# Mutating a nanobody against a thioesterase superfamily protein

Target: MDNGICEAVVKHDKKYDGIYESFHGGLLMTVADSISAFALLTLAGAEAKITTTDMNIRFLAACRTDVRAVARVIKHGRTLAPVAVDLYDMNNVHVAVAQVNYIILKPFNG

Starting nanobody, numbered sequentially along the chain: DVQLVESGGGLVQPGGSLRLSCAASESIAGIPTLAWYRQGPGEQRELVAVIVLNILEIYADSVKGRFTISRDNAKNMVYLLMSNLRPEDTAVYYCNRFGPEPWGQGTQVTVSS

All structures and binding outcomes here are computed predictions, not measurements.

## 1. How does Leu56Ile/Ile58Arg fare?

Both residues sit in the nanobody's CDR2 loop. Leu56 grazes the target's Ala8, Val9, Val10 and Ser34, while Ile58 packs against its Met1, Cys6, Ile35 and Phe38.

The design scores far below the start, with no reliable placement on the target. Arginine's charge may suit that nonpolar patch poorly.

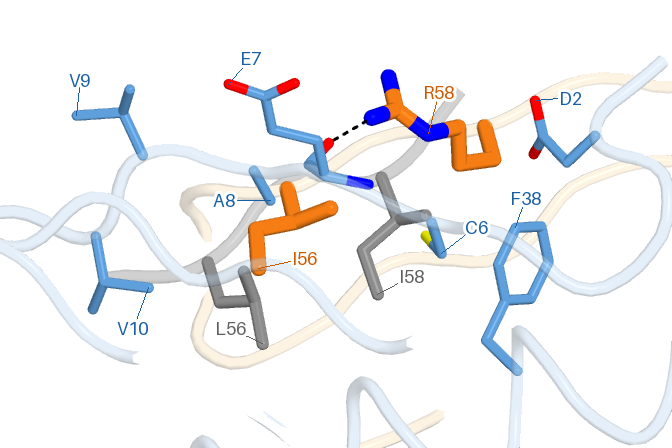
Leu56Ile/Ile58Arg near target Cys6, Ala8, Val10 and Phe38, with old side chains gray, new ones orange and target residues blue. The close-ups each come from a single predicted structure, whose polar contacts are dashed; some don't hold up in repeat predictions, and the text doesn't count them.

## 2. What about Leu53Val/Ile58Arg?

Here the arginine is paired with a change to CDR2's Leu53, which brushes target Leu27.

Predicted binding is again far worse, and the pose uncertain. The shared Arg58 is the natural suspect.

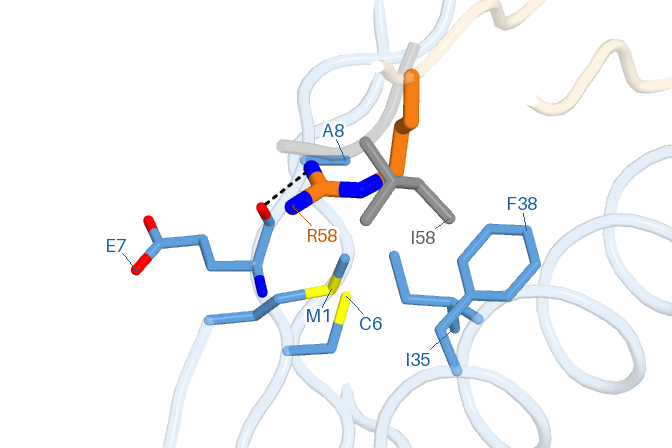
Ile58Arg beside target Met1, Cys6, Ile35 and Phe38.

## 3. What does Ile58Leu/Phe98Pro do?

Ile58 becomes its isomer, and proline replaces CDR3's Phe98, which rests on target Phe38 and Leu41.

The design scores level with the start, which stays. Leu58 keeps isoleucine's partners, while Pro98 retains target Phe38 but loses Leu41.

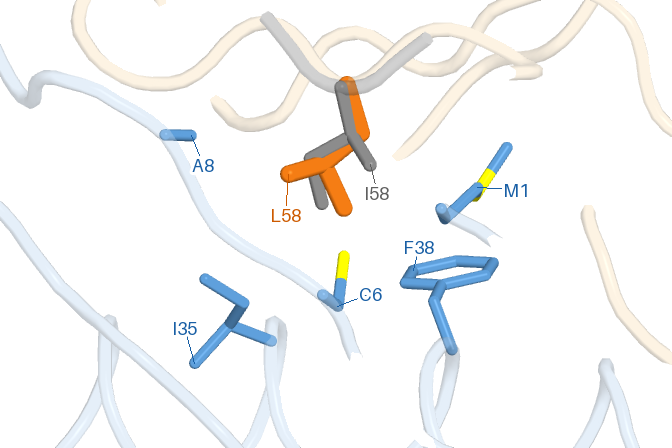
Ile58Leu among target Met1, Cys6, Ile35 and Phe38.

## 4. Does Glu57Thr matter?

Glu57, in CDR2, only skims target Ala8.

Predicted binding hardly moves, so the mutation is dropped. Threonine is just as peripheral.

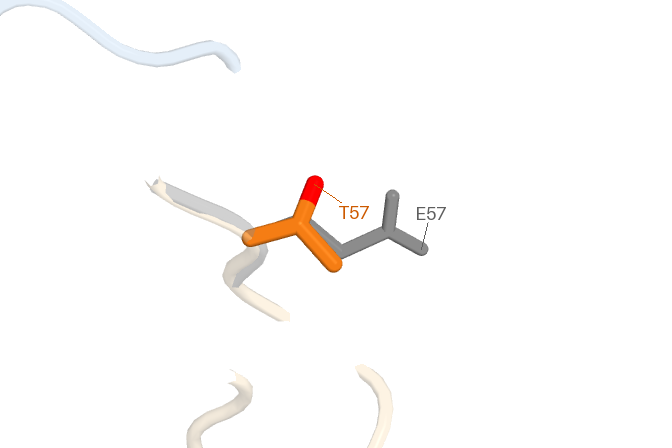
Glu57Thr, with no target residue close enough to draw.

## 5. How does the target take Ile55Lys/Ile58Trp?

CDR2's Ile55 lies against target Val10, Lys11 and Leu27, and its backbone hydrogen-bonds to that of Lys11. Ile58 faces the patch around target Phe38.

This design falls far below the start and finds no dependable pose. Charge at 55, bulk at 58 or both could be responsible.

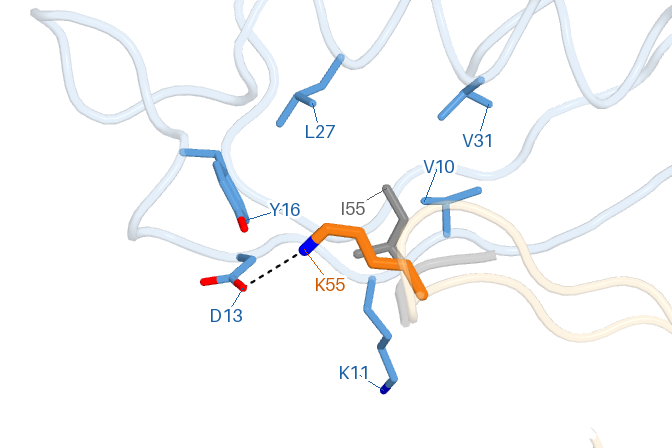
Ile55Lys near target Val10, Lys11 and Leu27.

## 6. What happens with Leu56Met?

The nanobody's Leu56 makes only glancing contact with target Ala8, Val9, Val10 and Ser34.

The mutant is predicted to bind better and becomes the best design so far. Met56 packs against Ala8 and Val10 on a target strand and Val31 and Ile35 on a helix. Its long, flexible side chain probably reaches nonpolar surface that branched leucine cannot.

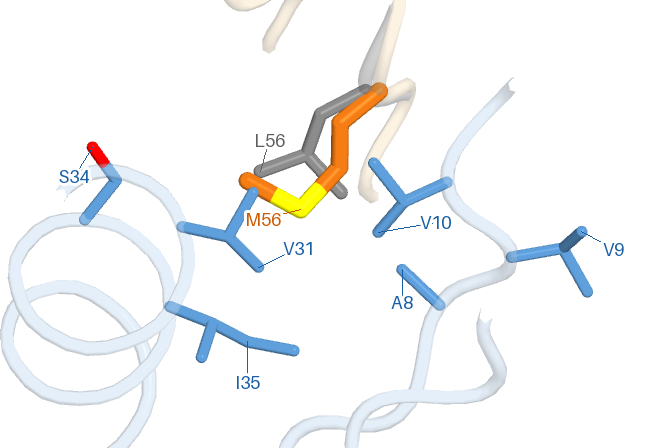
Leu56Met among target Ala8, Val10, Val31 and Ile35.

## 7. Where does Ile58Asp/Gly99Trp land?

Ile58 still covers target Met1, Cys6, Ile35 and Phe38. CDR3's Gly99 has no consistent partner.

The pair scores below the best design so far. Trp99 reaches target Lys49 and Ile50, but Asp58 touches only Cys6 and Ala8, and the nanobody's Asp61 loses its backbone-to-backbone hydrogen bond with target Met1. Lost nonpolar packing may outweigh tryptophan's additions.

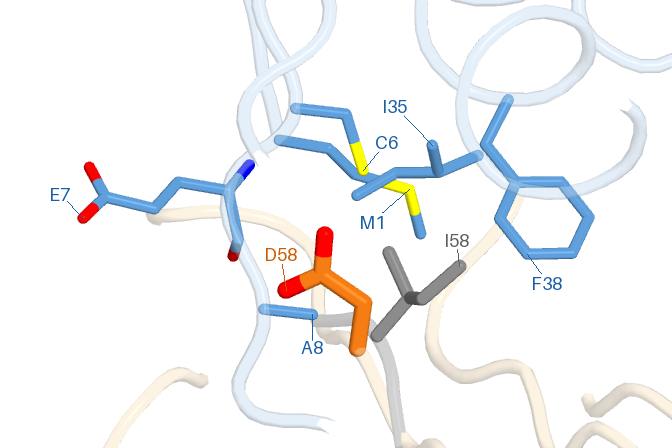
Ile58Asp near target Cys6, Ala8 and Phe38.

## 8. What comes of Met56Gln/Phe98Tyr?

Both mutations add polarity. Met56 lies on target Ala8, Val10, Val31 and Ile35, and Phe98 on target Phe38 and Leu41.

Binding is predicted to be worse. Gln56 hydrogen-bonds to the target backbone at Val31, and Tyr98 at Ser34 and Phe38, but Gln56 gives up Ala8 and Ile35. The new bonds apparently don't repay the lost packing.

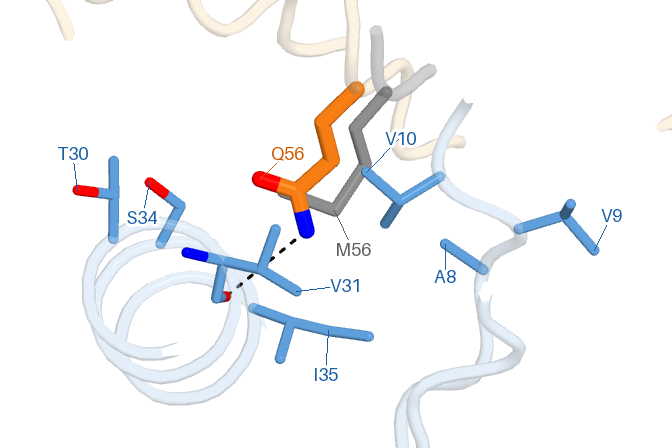
Met56Gln near target Val10, Val31 and Ile35.

## 9. How does Ile55Tyr/Met56Leu compare?

Ile55, which touches target Val10 and Leu27 and pairs with Lys11's backbone, turns aromatic. Met56, between the target's strand and helix, reverts to leucine.

The result scores below the best design so far. Tyr55 touches target Val10 and Val31 but loses Leu27 and the backbone bond, and Leu56 is loose again. The reversion alone might explain the drop.

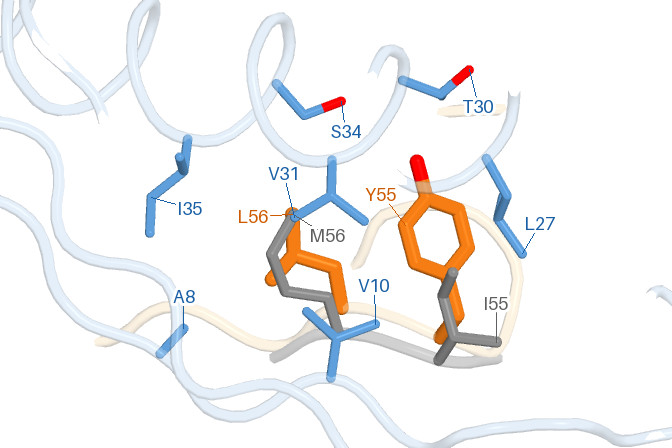
Ile55Tyr/Met56Leu near target Val10, Leu27 and Val31.

## 10. What does Pro32Ile/Ile58Val change?

CDR1's Pro32 has no lasting target contact. Ile58, on target Met1, Cys6, Ile35 and Phe38, shortens by one carbon.

This design is predicted to bind better, and both mutations carry forward. Ile32 stays clear of the target, and Val58 keeps all its predecessor's partners except Ile35. Target Phe38 now meets the nanobody's Val52 instead of Leu47, so a smaller residue at 58 may let CDR2 settle differently.

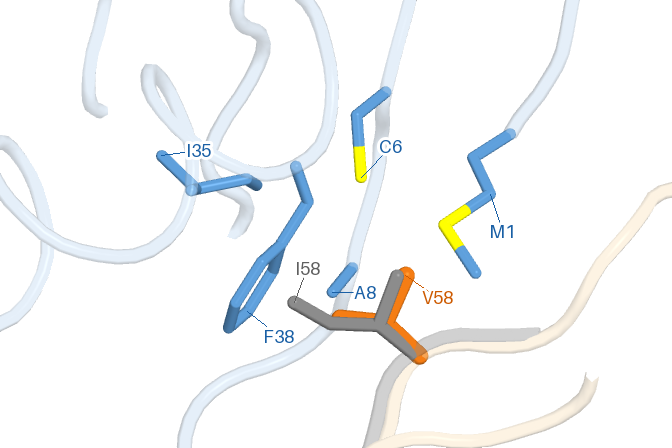
Ile58Val beside target Met1, Cys6 and Phe38.

## 11. What does Glu57Thr do on this background?

The nanobody's Glu57 still just brushes target Ala8.

The design ties with the best so far and is set aside. Thr57 makes the same faint contact.

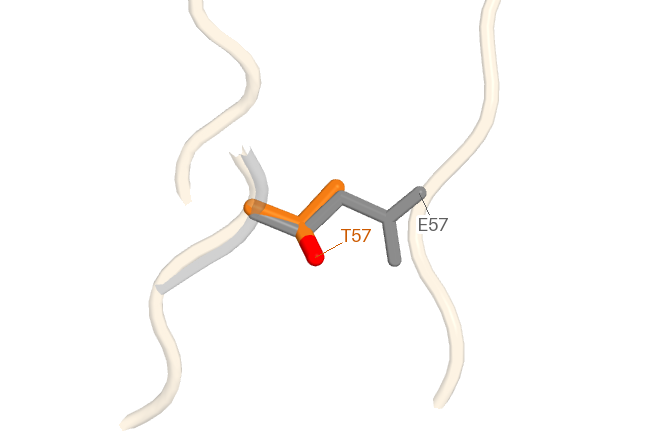
Glu57Thr, with no target residue near enough to show.

## 12. How does Thr33Arg play out?

Thr33, in CDR1, leans on target Phe38.

Predicted binding is about the same, so threonine stays. Arg33 keeps that contact and adds a hydrogen bond to target Ser34, whose value may be offset by the cost of shielding a charge from water.

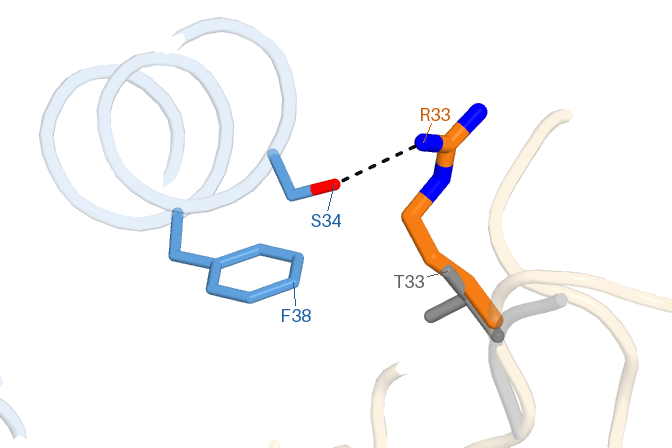
Thr33Arg beside target Ser34 and Phe38.

## 13. What follows from Ile55Lys/Met56Gln?

Between them, the nanobody's Ile55 and Met56 cover target Ala8, Val10, Lys11, Leu27, Val31 and Ile35.

The design scores far below the best so far, without a trustworthy pose. Both replacements put polar groups on largely nonpolar surface, a likely mismatch.

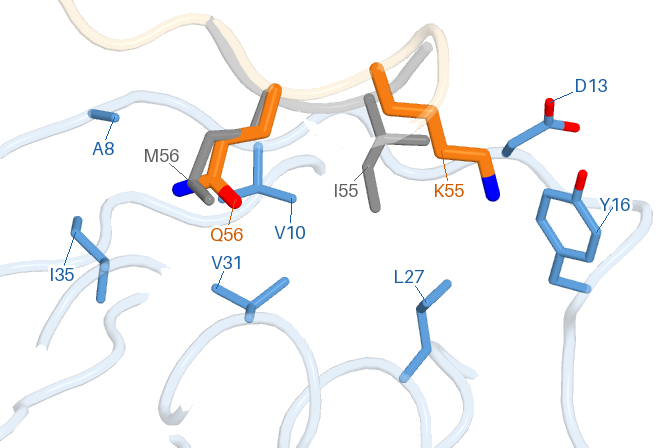
Ile55Lys/Met56Gln laid onto the earlier design's pose, near target Val10, Leu27, Val31 and Ile35.

## 14. And Thr33Val/Val50Ala?

CDR1's Thr33 and CDR2's Val50 both touch target Phe38.

The pair scores above the best design so far and takes its place. Both new residues still touch Phe38, so the contacts don't explain the gain. Trading a hydroxyl for a methyl at 33 may suit the ring, or alanine may give it room.

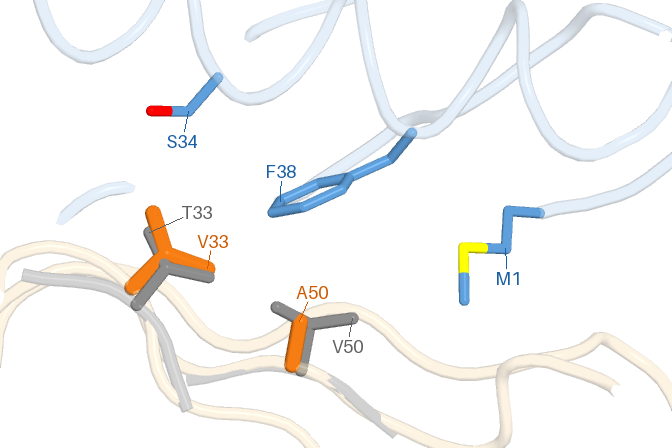
Thr33Val/Val50Ala around target Phe38.

## 15. Does Asn54Asp make a difference?

CDR2's Asn54 lightly touches target Lys11.

There is little predicted change, and the mutation is not kept. Asp54 forms a salt bridge with target Lys15 and a hydrogen bond with Tyr16, but also approaches the negative Asp13. Attraction and repulsion may cancel.

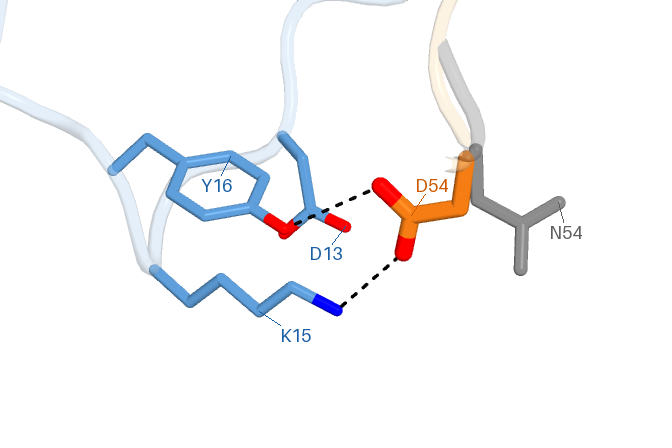
Asn54Asp near target Asp13, Lys15 and Tyr16.

## 16. Where does Val33Arg/Val58Ile lead?

The nanobody's Val33 touches target Phe38, and its Val58 touches Met1, Cys6 and Phe38.

This design is predicted to bind worse. Arg33 hydrogen-bonds to target Ser34 and Ile58 regains target Ile35, but the nanobody's Val52 leaves Phe38 and its Asp61 loosens from Met1. The larger side chains may shift the fit.

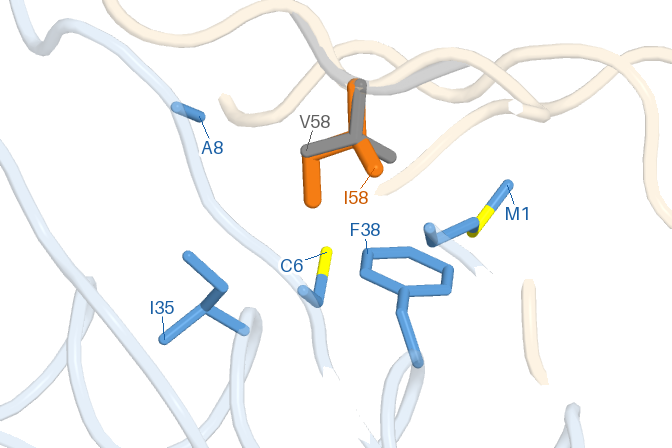
Val58Ile among target Met1, Cys6, Ile35 and Phe38.

## 17. What is the effect of Ile55Asp/Tyr59Trp?

Ile55 packs on target Val10 and Leu27 and bonds to Lys11's backbone. CDR2's Tyr59 makes a backbone-to-backbone hydrogen bond with target Met1.

The design scores far below the best so far. Trp59 keeps its bond, whereas Asp55 merely touches Lys11, and the nanobody's Met56 slips off target Ile35. Losing the nonpolar anchor at 55 is the likelier cause.

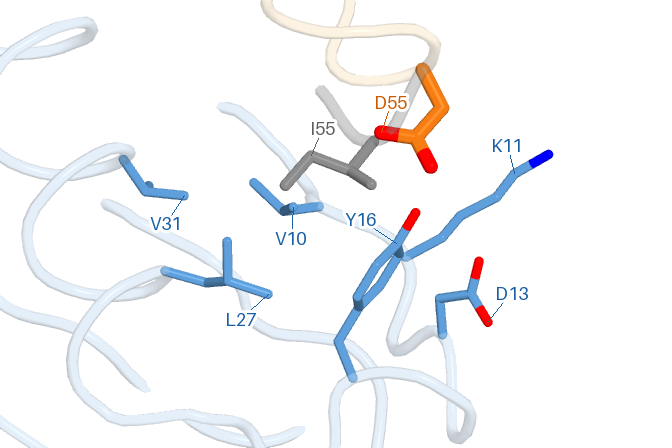
Ile55Asp near target Val10, Lys11 and Leu27.

## 18. How does Asn54Asp/Val58Ile turn out?

The nanobody's Asn54 grazes target Lys11, while Val58 rests on target Met1, Cys6 and Phe38.

Predicted binding is worse. Asp54 repeats its contacts from design 15, where alone it changed little, which points to Ile58. Isoleucine again reaches target Ile35 as the nanobody's Val52 loses target Phe38, suggesting that the extra carbon disturbs neighboring packing.

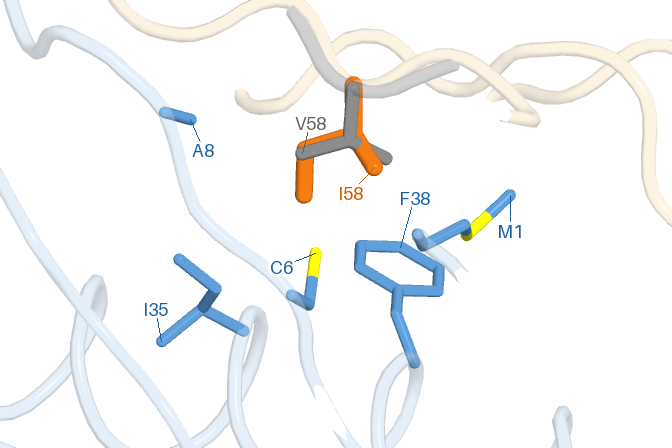
Val58Ile beside target Met1, Cys6, Ile35 and Phe38.

## What this target wants

The best overall is design 14, carrying Pro32Ile/Thr33Val/Val50Ala/Leu56Met/Ile58Val. It is predicted to bind far better than the start, with a confidently modelled interface.

Final nanobody: DVQLVESGGGLVQPGGSLRLSCAASESIAGIIVLAWYRQGPGEQRELVAAIVLNIMEVYADSVKGRFTISRDNAKNMVYLLMSNLRPEDTAVYYCNRFGPEPWGQGTQVTVSS

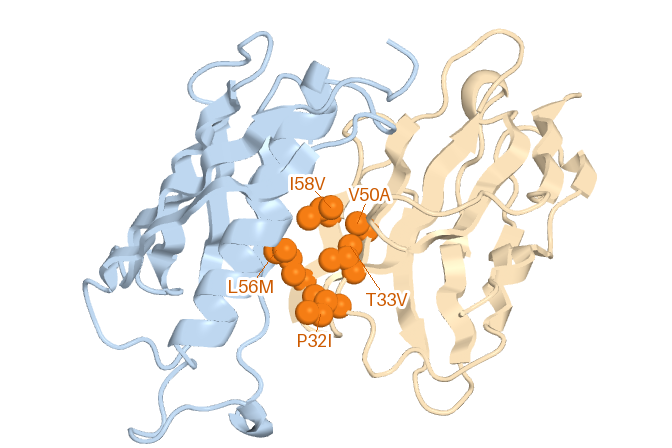
The final complex, with the target pale blue, the nanobody pale orange and the mutated side chains as orange spheres.

The predictions favor compact nonpolar side chains around target Phe38: the nanobody's Val33, Ala50, Val52 and Val58, with Phe98 alongside. They favor methionine at 56, spanning target Ala8, Val10, Val31 and Ile35, and isoleucine at 55 against target Val10 and Leu27. Backbone hydrogen bonds tie nanobody residue 55 to target Lys11, and 59 and 61 to target Met1, while framework Arg45 and Trp103 hold target Glu47.

Designs with a charge at 55 or 58, tryptophan at 58 or glutamine at 56 all score lower, though each carries a second mutation. Extra polar contacts from 33 or 54 bring no predicted gain. The modelled interface mainly rewards well-fitted nonpolar packing, where a smaller side chain can beat a larger one.